Researcher: The target is a NIF system FeS cluster assembly NifU N-terminal domain-containing protein from Marfavirus: MKTVEIQRHIIAHVQVEVSNGYTQDLMIEVRGSTIFFRSRGKCTECNTMAAKAHAGKAINAAVALIPEMCDYERNEIGRLVLGLI

The starting nanobody, numbered sequentially along the chain, is: DVQLVESGGGLVQPGGSLRLSCAASGRTSSSNPTGWFRQAPGKEREFVVAIIRNVTIDDAVSLEGRFTISRDNAKNTVYLQINSLRPEDTAVYYCASKPTDDVDGIRDEDSFDYWGQGTLVTVSS

The predicted pose of the binder on its target:
Amino acid sequence: MKTVEIQRHIIAHVQVEVSNGYTQDLMIEVRGSTIFFRSRGKCTECNTMAAKAHAGKAINAAVALIPEMCDYERNEIGRLVLGLI
Amino acid sequence: DVQLVESGGGLVQPGGSLRLSCAASGRTSSSNPTGWFRQAPGKEREFVVAIIRNVTIDDAVSLEGRFTISRDNAKNTVYLQINSLRPEDTAVYYCASKPTDDVDGIRDEDSFDYWGQGTLVTVSS
């Protein structure tokens, strides 16, 4: 039996390419109405409704952790978040 | 079109480990999601984990860090490593794929087009 009352808790683990074959781990965790981004021992967040309205909110939260991300990876993060929420 | 064949299921003791394989043939790429689902006796089939390109997606409640998905592109095969097996993990495990390149509906079995036959994992005390 599925119930709406139980918050779905989903995690995406991304190997973000930052330069010359190097990658940086990014964890994206959706918990209820909040999206948590974690990398290098730091955490940022944004609201799921805000990310649905403007994917740039989610992208900015991820870029704050990995500013080395190229435009391609930034766009892919936006697409990923929208598919998770 | 696409055919998926699971293997690696069997009988294991609690605390043991298994590695399941999902070999794909036909038109498939790492850009297409491959997911693992499982169905215990008398229960609905549930999402376990998925992989698409450089992204893995899990349900933190069901995983507790015990499930690891990986891919060998040369063999066109996706693996599910299950560690610290518990009796509650007893189920038929299915791999599935879909012809999209995004994560929309990744946890919803109805969004997947291709399914394997399943492989039985039994964890007995």
């Amino acid at each position: 039996m599925k119930t709406v009352e139980i918050q779905r808790h989903i995690i995406a683990h991304v190997q973000v390419e930052v330069s010359n074959g190097y990658t940086q781990d990014l964890m994206i965790e959706v918990r209820g109405s909040t999206i948590f981004f974690r990398s290098r021992g730091k955490c940022t967040e944004c609201n799921t409704m805000a990310a649905k309205a403007h994917a740039g909110k989610a992208i900015n939260a991820a870029v704050a952790l990995i500013p080395e991300m190229c435009d391609y990876e930034r766009n892919e993060i936006g697409r990923l978040v929208l598919g998770l929420i | 079109d696409v055919q998926l064949v699971e293997s690696g299921g069997g009988l294991v003791q609690p605390g043991g480990s298994l590695r399941l394989s999902c070999a794909a043939s036909g038109r498939t790429s790492s850009s297409n999601p491959t997911g693992w689902f499982r169905q215990a006796p008398g229960k609905e089939r549930e999402f376990v984990v998925a992989i698409i390109r450089n992204v893995t997606i899990d349900d933190a409640v069901s995983l507790e860090g015990r499930f690891t998905i990986s891919r060998d592109n040369a063999k066109n095969t996706v693996y599910l490593q299950i560690n610290s097996l518990r009796p509650e993990d007893t189920a038929v495990y299915y791999c599935a794929s879909k012809p999209t390149d995004d994560v929309d509906g990744i946890r919803d079995e109805d969004s997947f087009d291709y399914w394997g036959q399943g492989t039985l994992v039994t964890v007995s005390s």

Modeller: Every structure and binding effect here is inferred by computation, not observed.

Researcher: The binder's Asp59, in CDR2, grazes the target's His9. Would Asp59→Tyr outcompete the starting design, our incumbent?

Modeller: No, it is predicted to lose badly. No reliable complex emerges, and so faint a contact doesn't explain why.

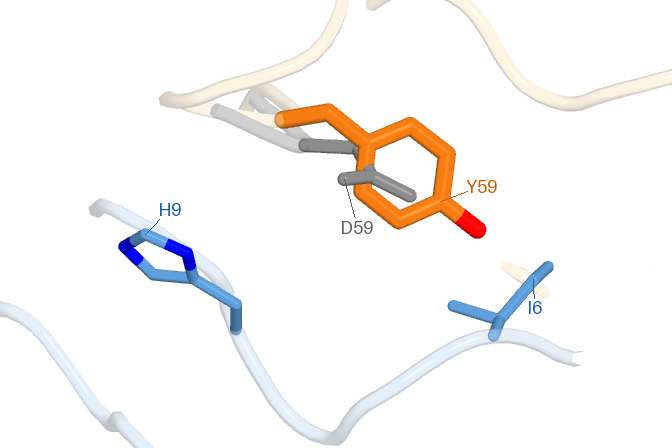
Asp59→Tyr near the target's Ile6 and His9, with the old side chain gray, the new one orange and target residues blue. The close-ups each come from a single predicted structure, whose polar contacts are dashed; only those that persist from model to model count as bonds in the text.

Researcher: In CDR3, Asp102 brushes the target's Arg79, while Ile106 has no lasting contact. Weaker or stronger with Asp102→Leu/Ile106→Val?

Modeller: Much weaker in the model, with no dependable placement. Losing an acid near Arg79 may matter, but the two effects can't be separated.

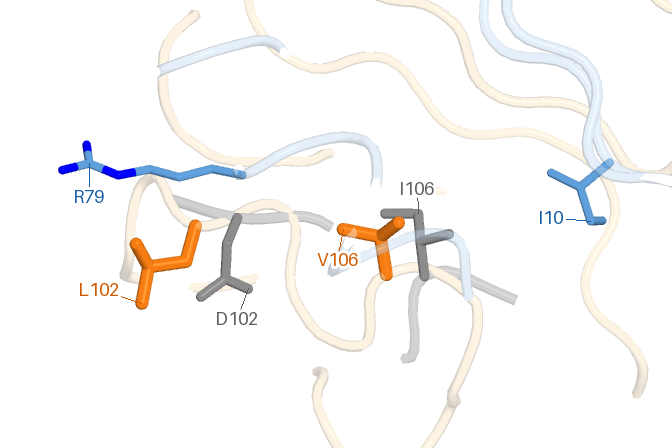
Asp102→Leu/Ile106→Val, with the target's Ile10 and Arg79.

Researcher: Thr56, in CDR2, hydrogen-bonds backbone to backbone with the target's strand residue His13. Is Thr56→Gln good or bad for binding?

Modeller: Predicted to be very bad, leaving the docking uncertain. Glutamine could make the same backbone bond, so that contact offers no explanation.

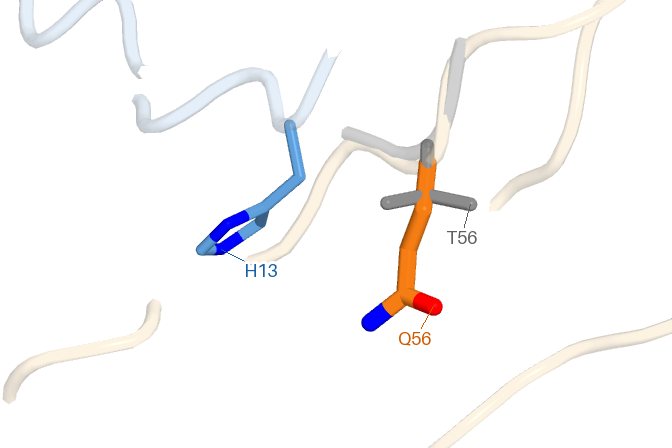
Thr56→Gln beside the target's His13.

Researcher: At that same partner of His13, rate Thr56→Leu: helps, hurts or neutral?

Modeller: It is expected to hurt greatly, and no convincing complex forms. Hydrophobic bulk seems no substitute for threonine.

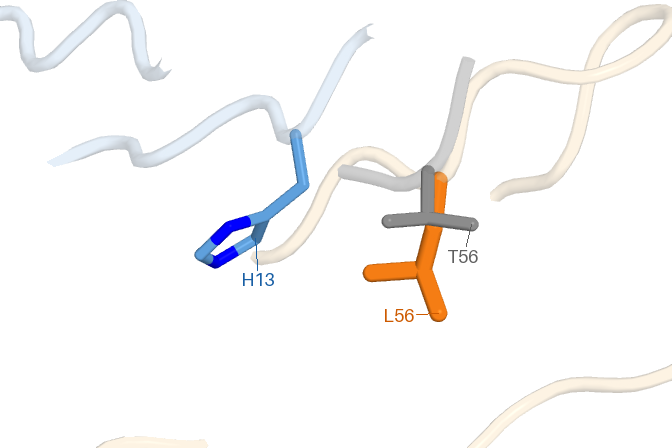
Thr56→Leu beside the target's His13.

Researcher: CDR2's Ile57 nestles against the target's Ile10, Ala12 and Leu84. How does Ile57→Val affect affinity?

Modeller: Predicted affinity drops sharply, and the binder finds no settled position. Valine is one carbon smaller and probably underfills this hydrophobic patch between strand and helix.

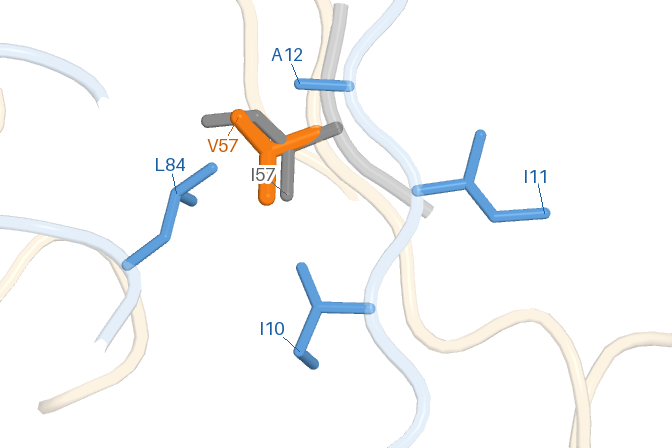
Ile57→Val, with the target's Ile10, Ile11, Ala12 and Leu84.

Researcher: CDR3's Asp104 skims Gly83 on the target's helix. Would Asp104→Ile beat the incumbent?

Modeller: No, it would plausibly lose by far, with no trustworthy binding mode. Isoleucine's branching near the backbone might strain the loop, though the contacts don't say.

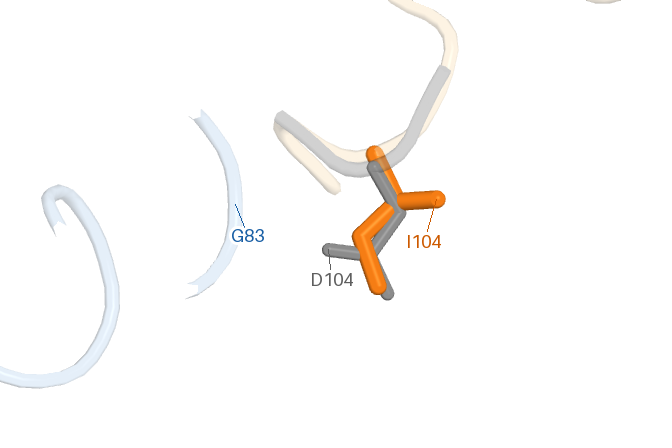
Asp104→Ile near the target's Gly83.

Researcher: Thr56 pairs with His13, and CDR3's Arg107 rests against the target's Ile10 and like-charged Arg8. Weaker or stronger with Thr56→Ser/Arg107→Phe?

Modeller: Far weaker, by prediction, and the docking is unresolved. Removing the charge repulsion isn't enough in this mutant, and either mutation could be responsible.

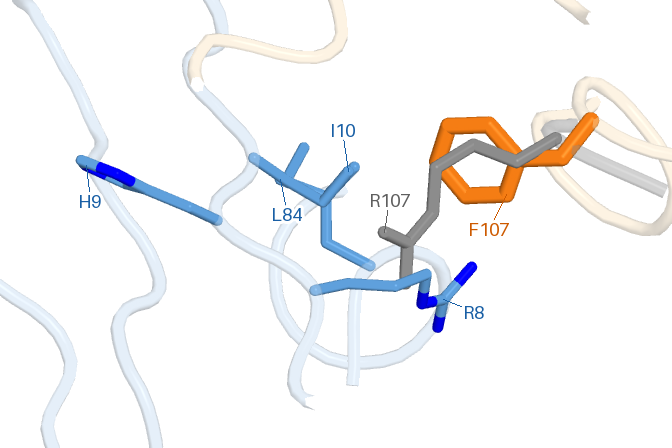
Arg107→Phe, with the target's Arg8, His9, Ile10 and Leu84.

Researcher: Ile106 makes no regular contact with the target. Good or bad: Ile106→Asn?

Modeller: Very bad in the model, which yields no credible complex. The interface doesn't explain it, but isoleucine may support CDR3's own shape.

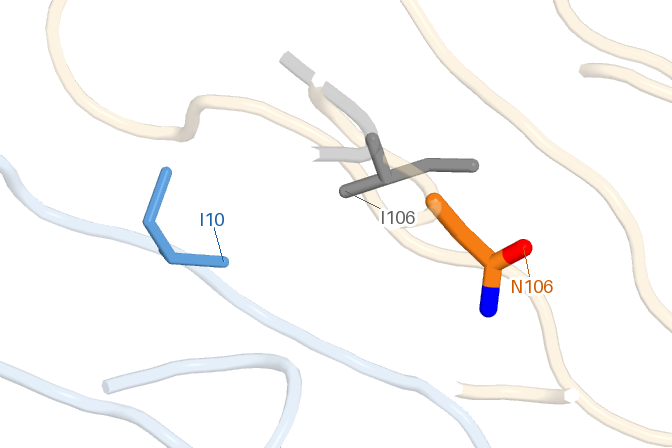
Ile106→Asn, with the target's Ile10.

Researcher: Back at Asp59, just within reach of His9, does Asp59→His help, hurt or do nothing?

Modeller: It is computed to hurt severely, leaving the binder's position in doubt. Both ring side chains fare poorly, so perhaps the loop needs aspartate's size or charge.

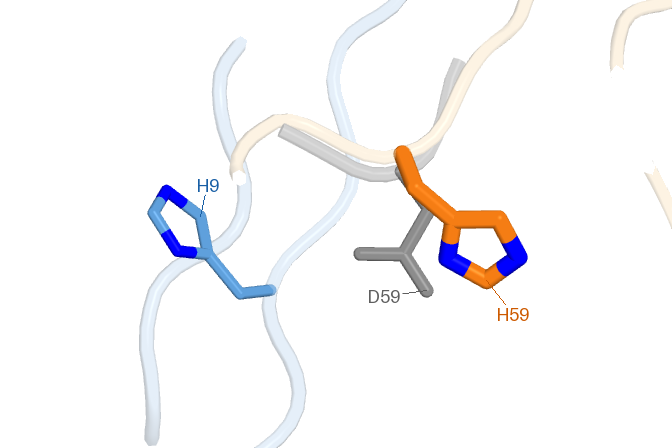
Asp59→His near the target's His9.

Researcher: CDR2's Asn54 makes two hydrogen bonds to the backbone of the target's Gln15. What does Asn54→Ile do to affinity?

Modeller: Expected affinity falls steeply, with no reliable arrangement. Isoleucine can't replace the bond made by the side-chain amide, which probably secures this end of the strand pairing.

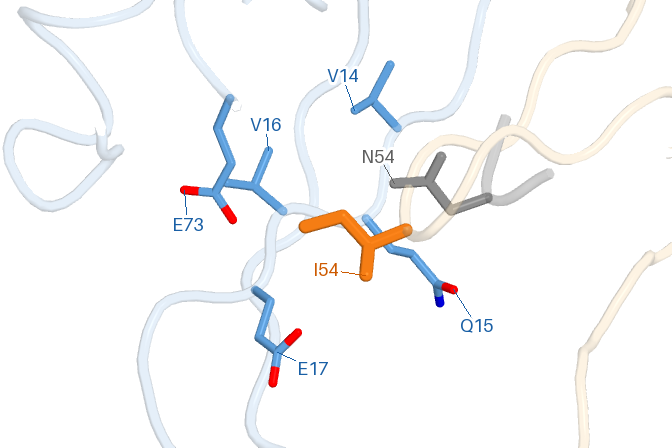
Asn54→Ile, with the target's Val14, Gln15, Val16, Glu17 and Glu73.

Researcher: Returning to Thr56 and its bond with His13, would Thr56→Ile outcompete the incumbent?

Modeller: No, it is predicted to lose. The His13 bond survives, but the binder's Asp101 loses its backbone hydrogen bond to the target's Arg79, suggesting a shift that reaches CDR3.

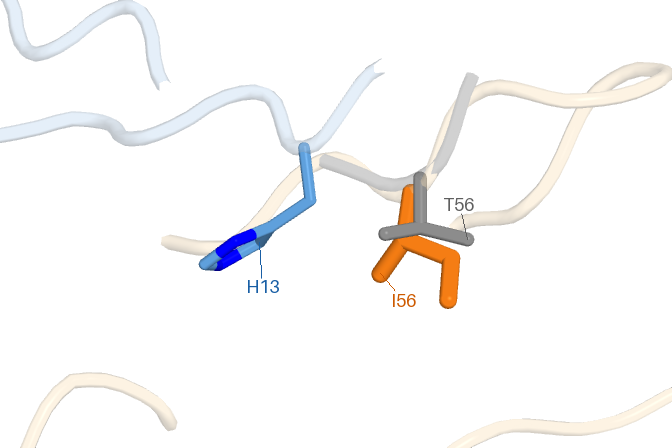
Thr56→Ile beside the target's His13.

Researcher: Arg107 lies against Arg8 and Ile10. Weaker or stronger with Arg107→Asp?

Modeller: Stronger in the prediction, so this mutant becomes the incumbent. Asp107 forms a salt bridge with Arg8 and still contacts Ile10. Turning repulsion into attraction is the likely gain.

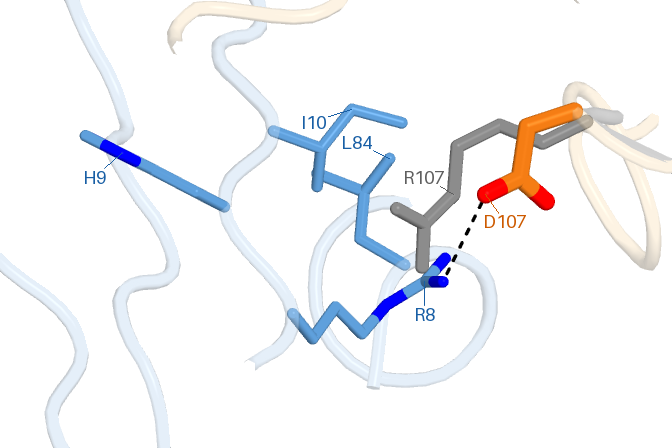
Arg107→Asp, with the target's Arg8, His9, Ile10 and Leu84.

Researcher: Asp104 has only its glancing contact with Gly83. Is Asp104→Tyr good or bad?

Modeller: Neither, as modelled, so the incumbent stays. Tyrosine also just skims Gly83, so the ring apparently fits without adding anything.

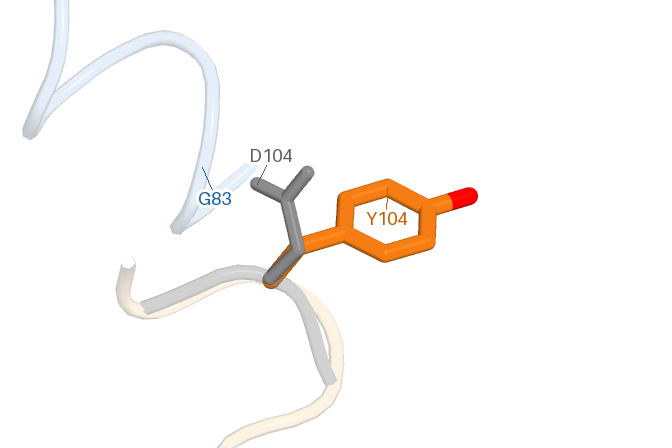
Asp104→Tyr near the target's Gly83.

Researcher: CDR2's Asp58 pairs its backbone with the target's Ile11 and also hydrogen-bonds to His13. How do you rate Asp58→Gly?

Modeller: It is predicted to help and joins Asp107 in the incumbent. The His13 bond goes, the Ile11 pairing remains, and the binder's framework Leu63 now meets Ile11. Removing the side chain may let the surfaces close up.

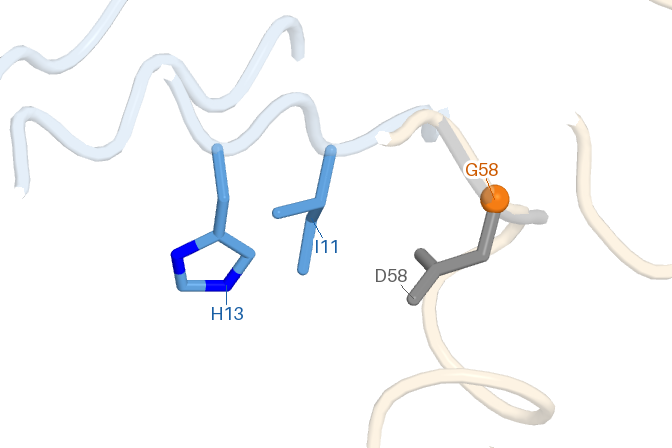
Asp58→Gly, with the target's Ile11 and His13.

Researcher: Gly58 pairs with Ile11, and CDR3's Gly105 lightly touches Gly83. Evaluate the effect of Gly58→Glu/Gly105→Ala on affinity.

Modeller: Computed affinity decreases. Both contacts persist and the binder's Val61 reaches the target's His9, but Leu63 leaves Ile11 and Asp101 loses its salt bridge to Arg79. Added bulk at either position could be displacing the binder.

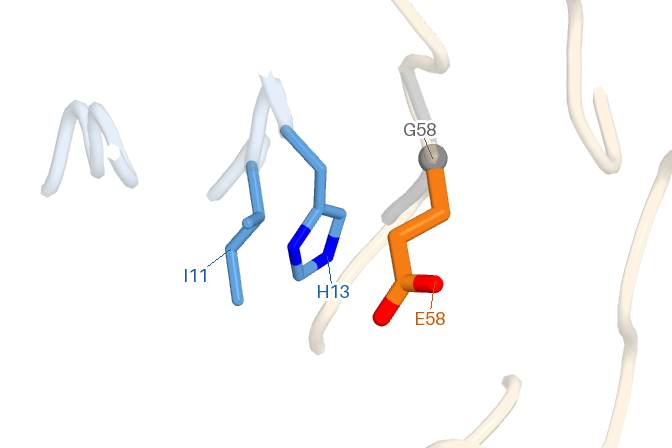
Gly58→Glu, with the target's Ile11 and His13.

Researcher: Thr56 still pairs with His13, and Asp104 grazes Gly83. Would Thr56→Arg/Asp104→Tyr outcompete the incumbent?

Modeller: Yes, plausibly it would, and both mutations are kept. Arg56 preserves the backbone bond, while Tyr104 now lies against the target's Leu82 and Gly83. That packing may help, but tyrosine alone looked neutral before Gly58 arrived, and arginine is untested alone, so neither earns sole credit.

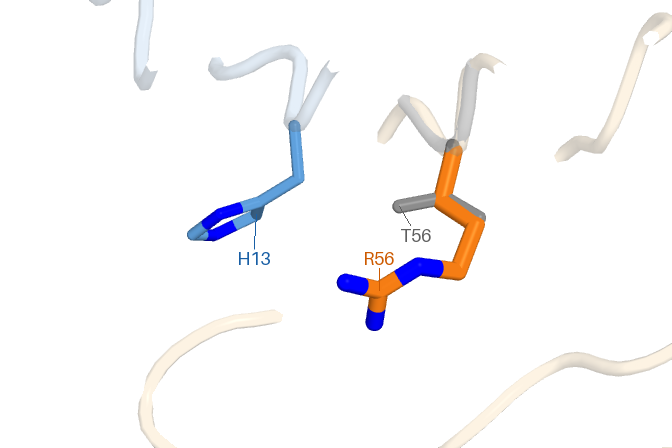
Thr56→Arg beside the target's His13.

Researcher: Asn54 bonds to Gln15, and Gly58 to Ile11. Weaker or stronger with Asn54→Asp/Gly58→Asp?

Modeller: Predicted to be far weaker, with no dependable complex. Aspartate lacks asparagine's side-chain hydrogen-bond donor, and Asp58 undoes a favorable mutation, so both may contribute.

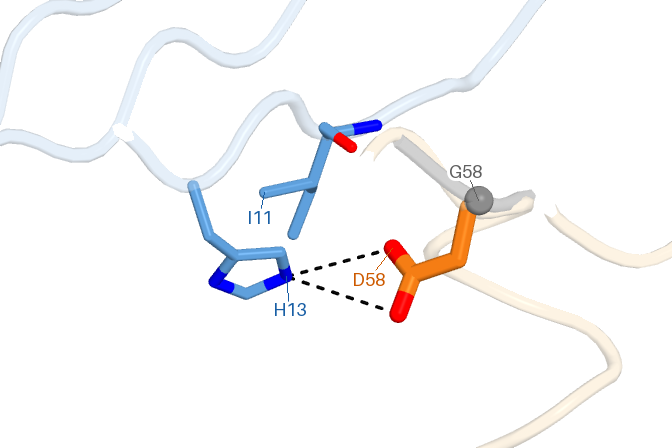
Gly58→Asp, with the target's Ile11 and His13.

Researcher: Which design comes out best overall?

Modeller: The one with Thr56→Arg/Asp58→Gly/Asp104→Tyr/Arg107→Asp. It has a confidently modelled interface and is predicted to bind far better than the start: DVQLVESGGGLVQPGGSLRLSCAASGRTSSSNPTGWFRQAPGKEREFVVAIIRNVRIGDAVSLEGRFTISRDNAKNTVYLQINSLRPEDTAVYYCASKPTDDVYGIDDEDSFDYWGQGTLVTVSS

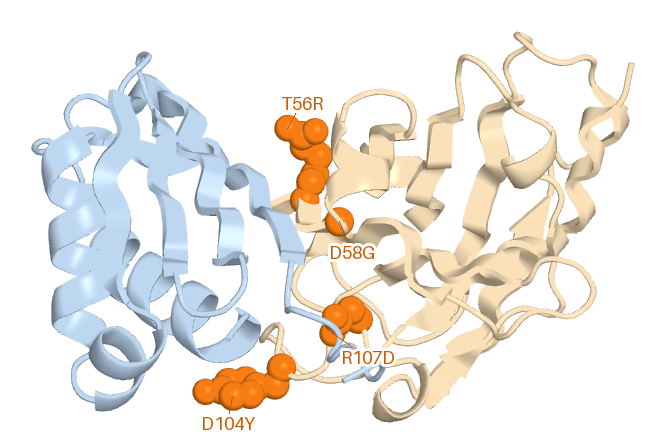
The whole final complex, with the target pale blue, the binder pale orange and side chains that differ from the start as orange spheres.

Researcher: What does this target want from a binder?

Modeller: The predictions favor CDR2 running along the target's strand, with binder positions 54, 56 and 58 bonded to the backbones of Gln15, His13 and Ile11. They prefer asparagine at 54 and glycine at 58, with framework Leu63 and Ala60 closing against that strand. Arginine suits 56, at least alongside Tyr104.

The binder's Val55, Ile57 and Val103 supply hydrophobic cover for a patch spanning the target's Ile10, Ala12, Val14, Leu80 and Leu84, with Tyr104 against Leu82 and Gly83. Around it, charges are paired: the binder's Asp107 with Arg8, Asp101 with Arg79, and Arg53 with Glu76.

The models argue against a positive charge facing Arg8, shortening Ile57, putting glutamine, leucine or isoleucine at 56, and isoleucine at 54 or 104. They also counsel care with Asp59 and Ile106, which seem to matter despite hardly meeting the target.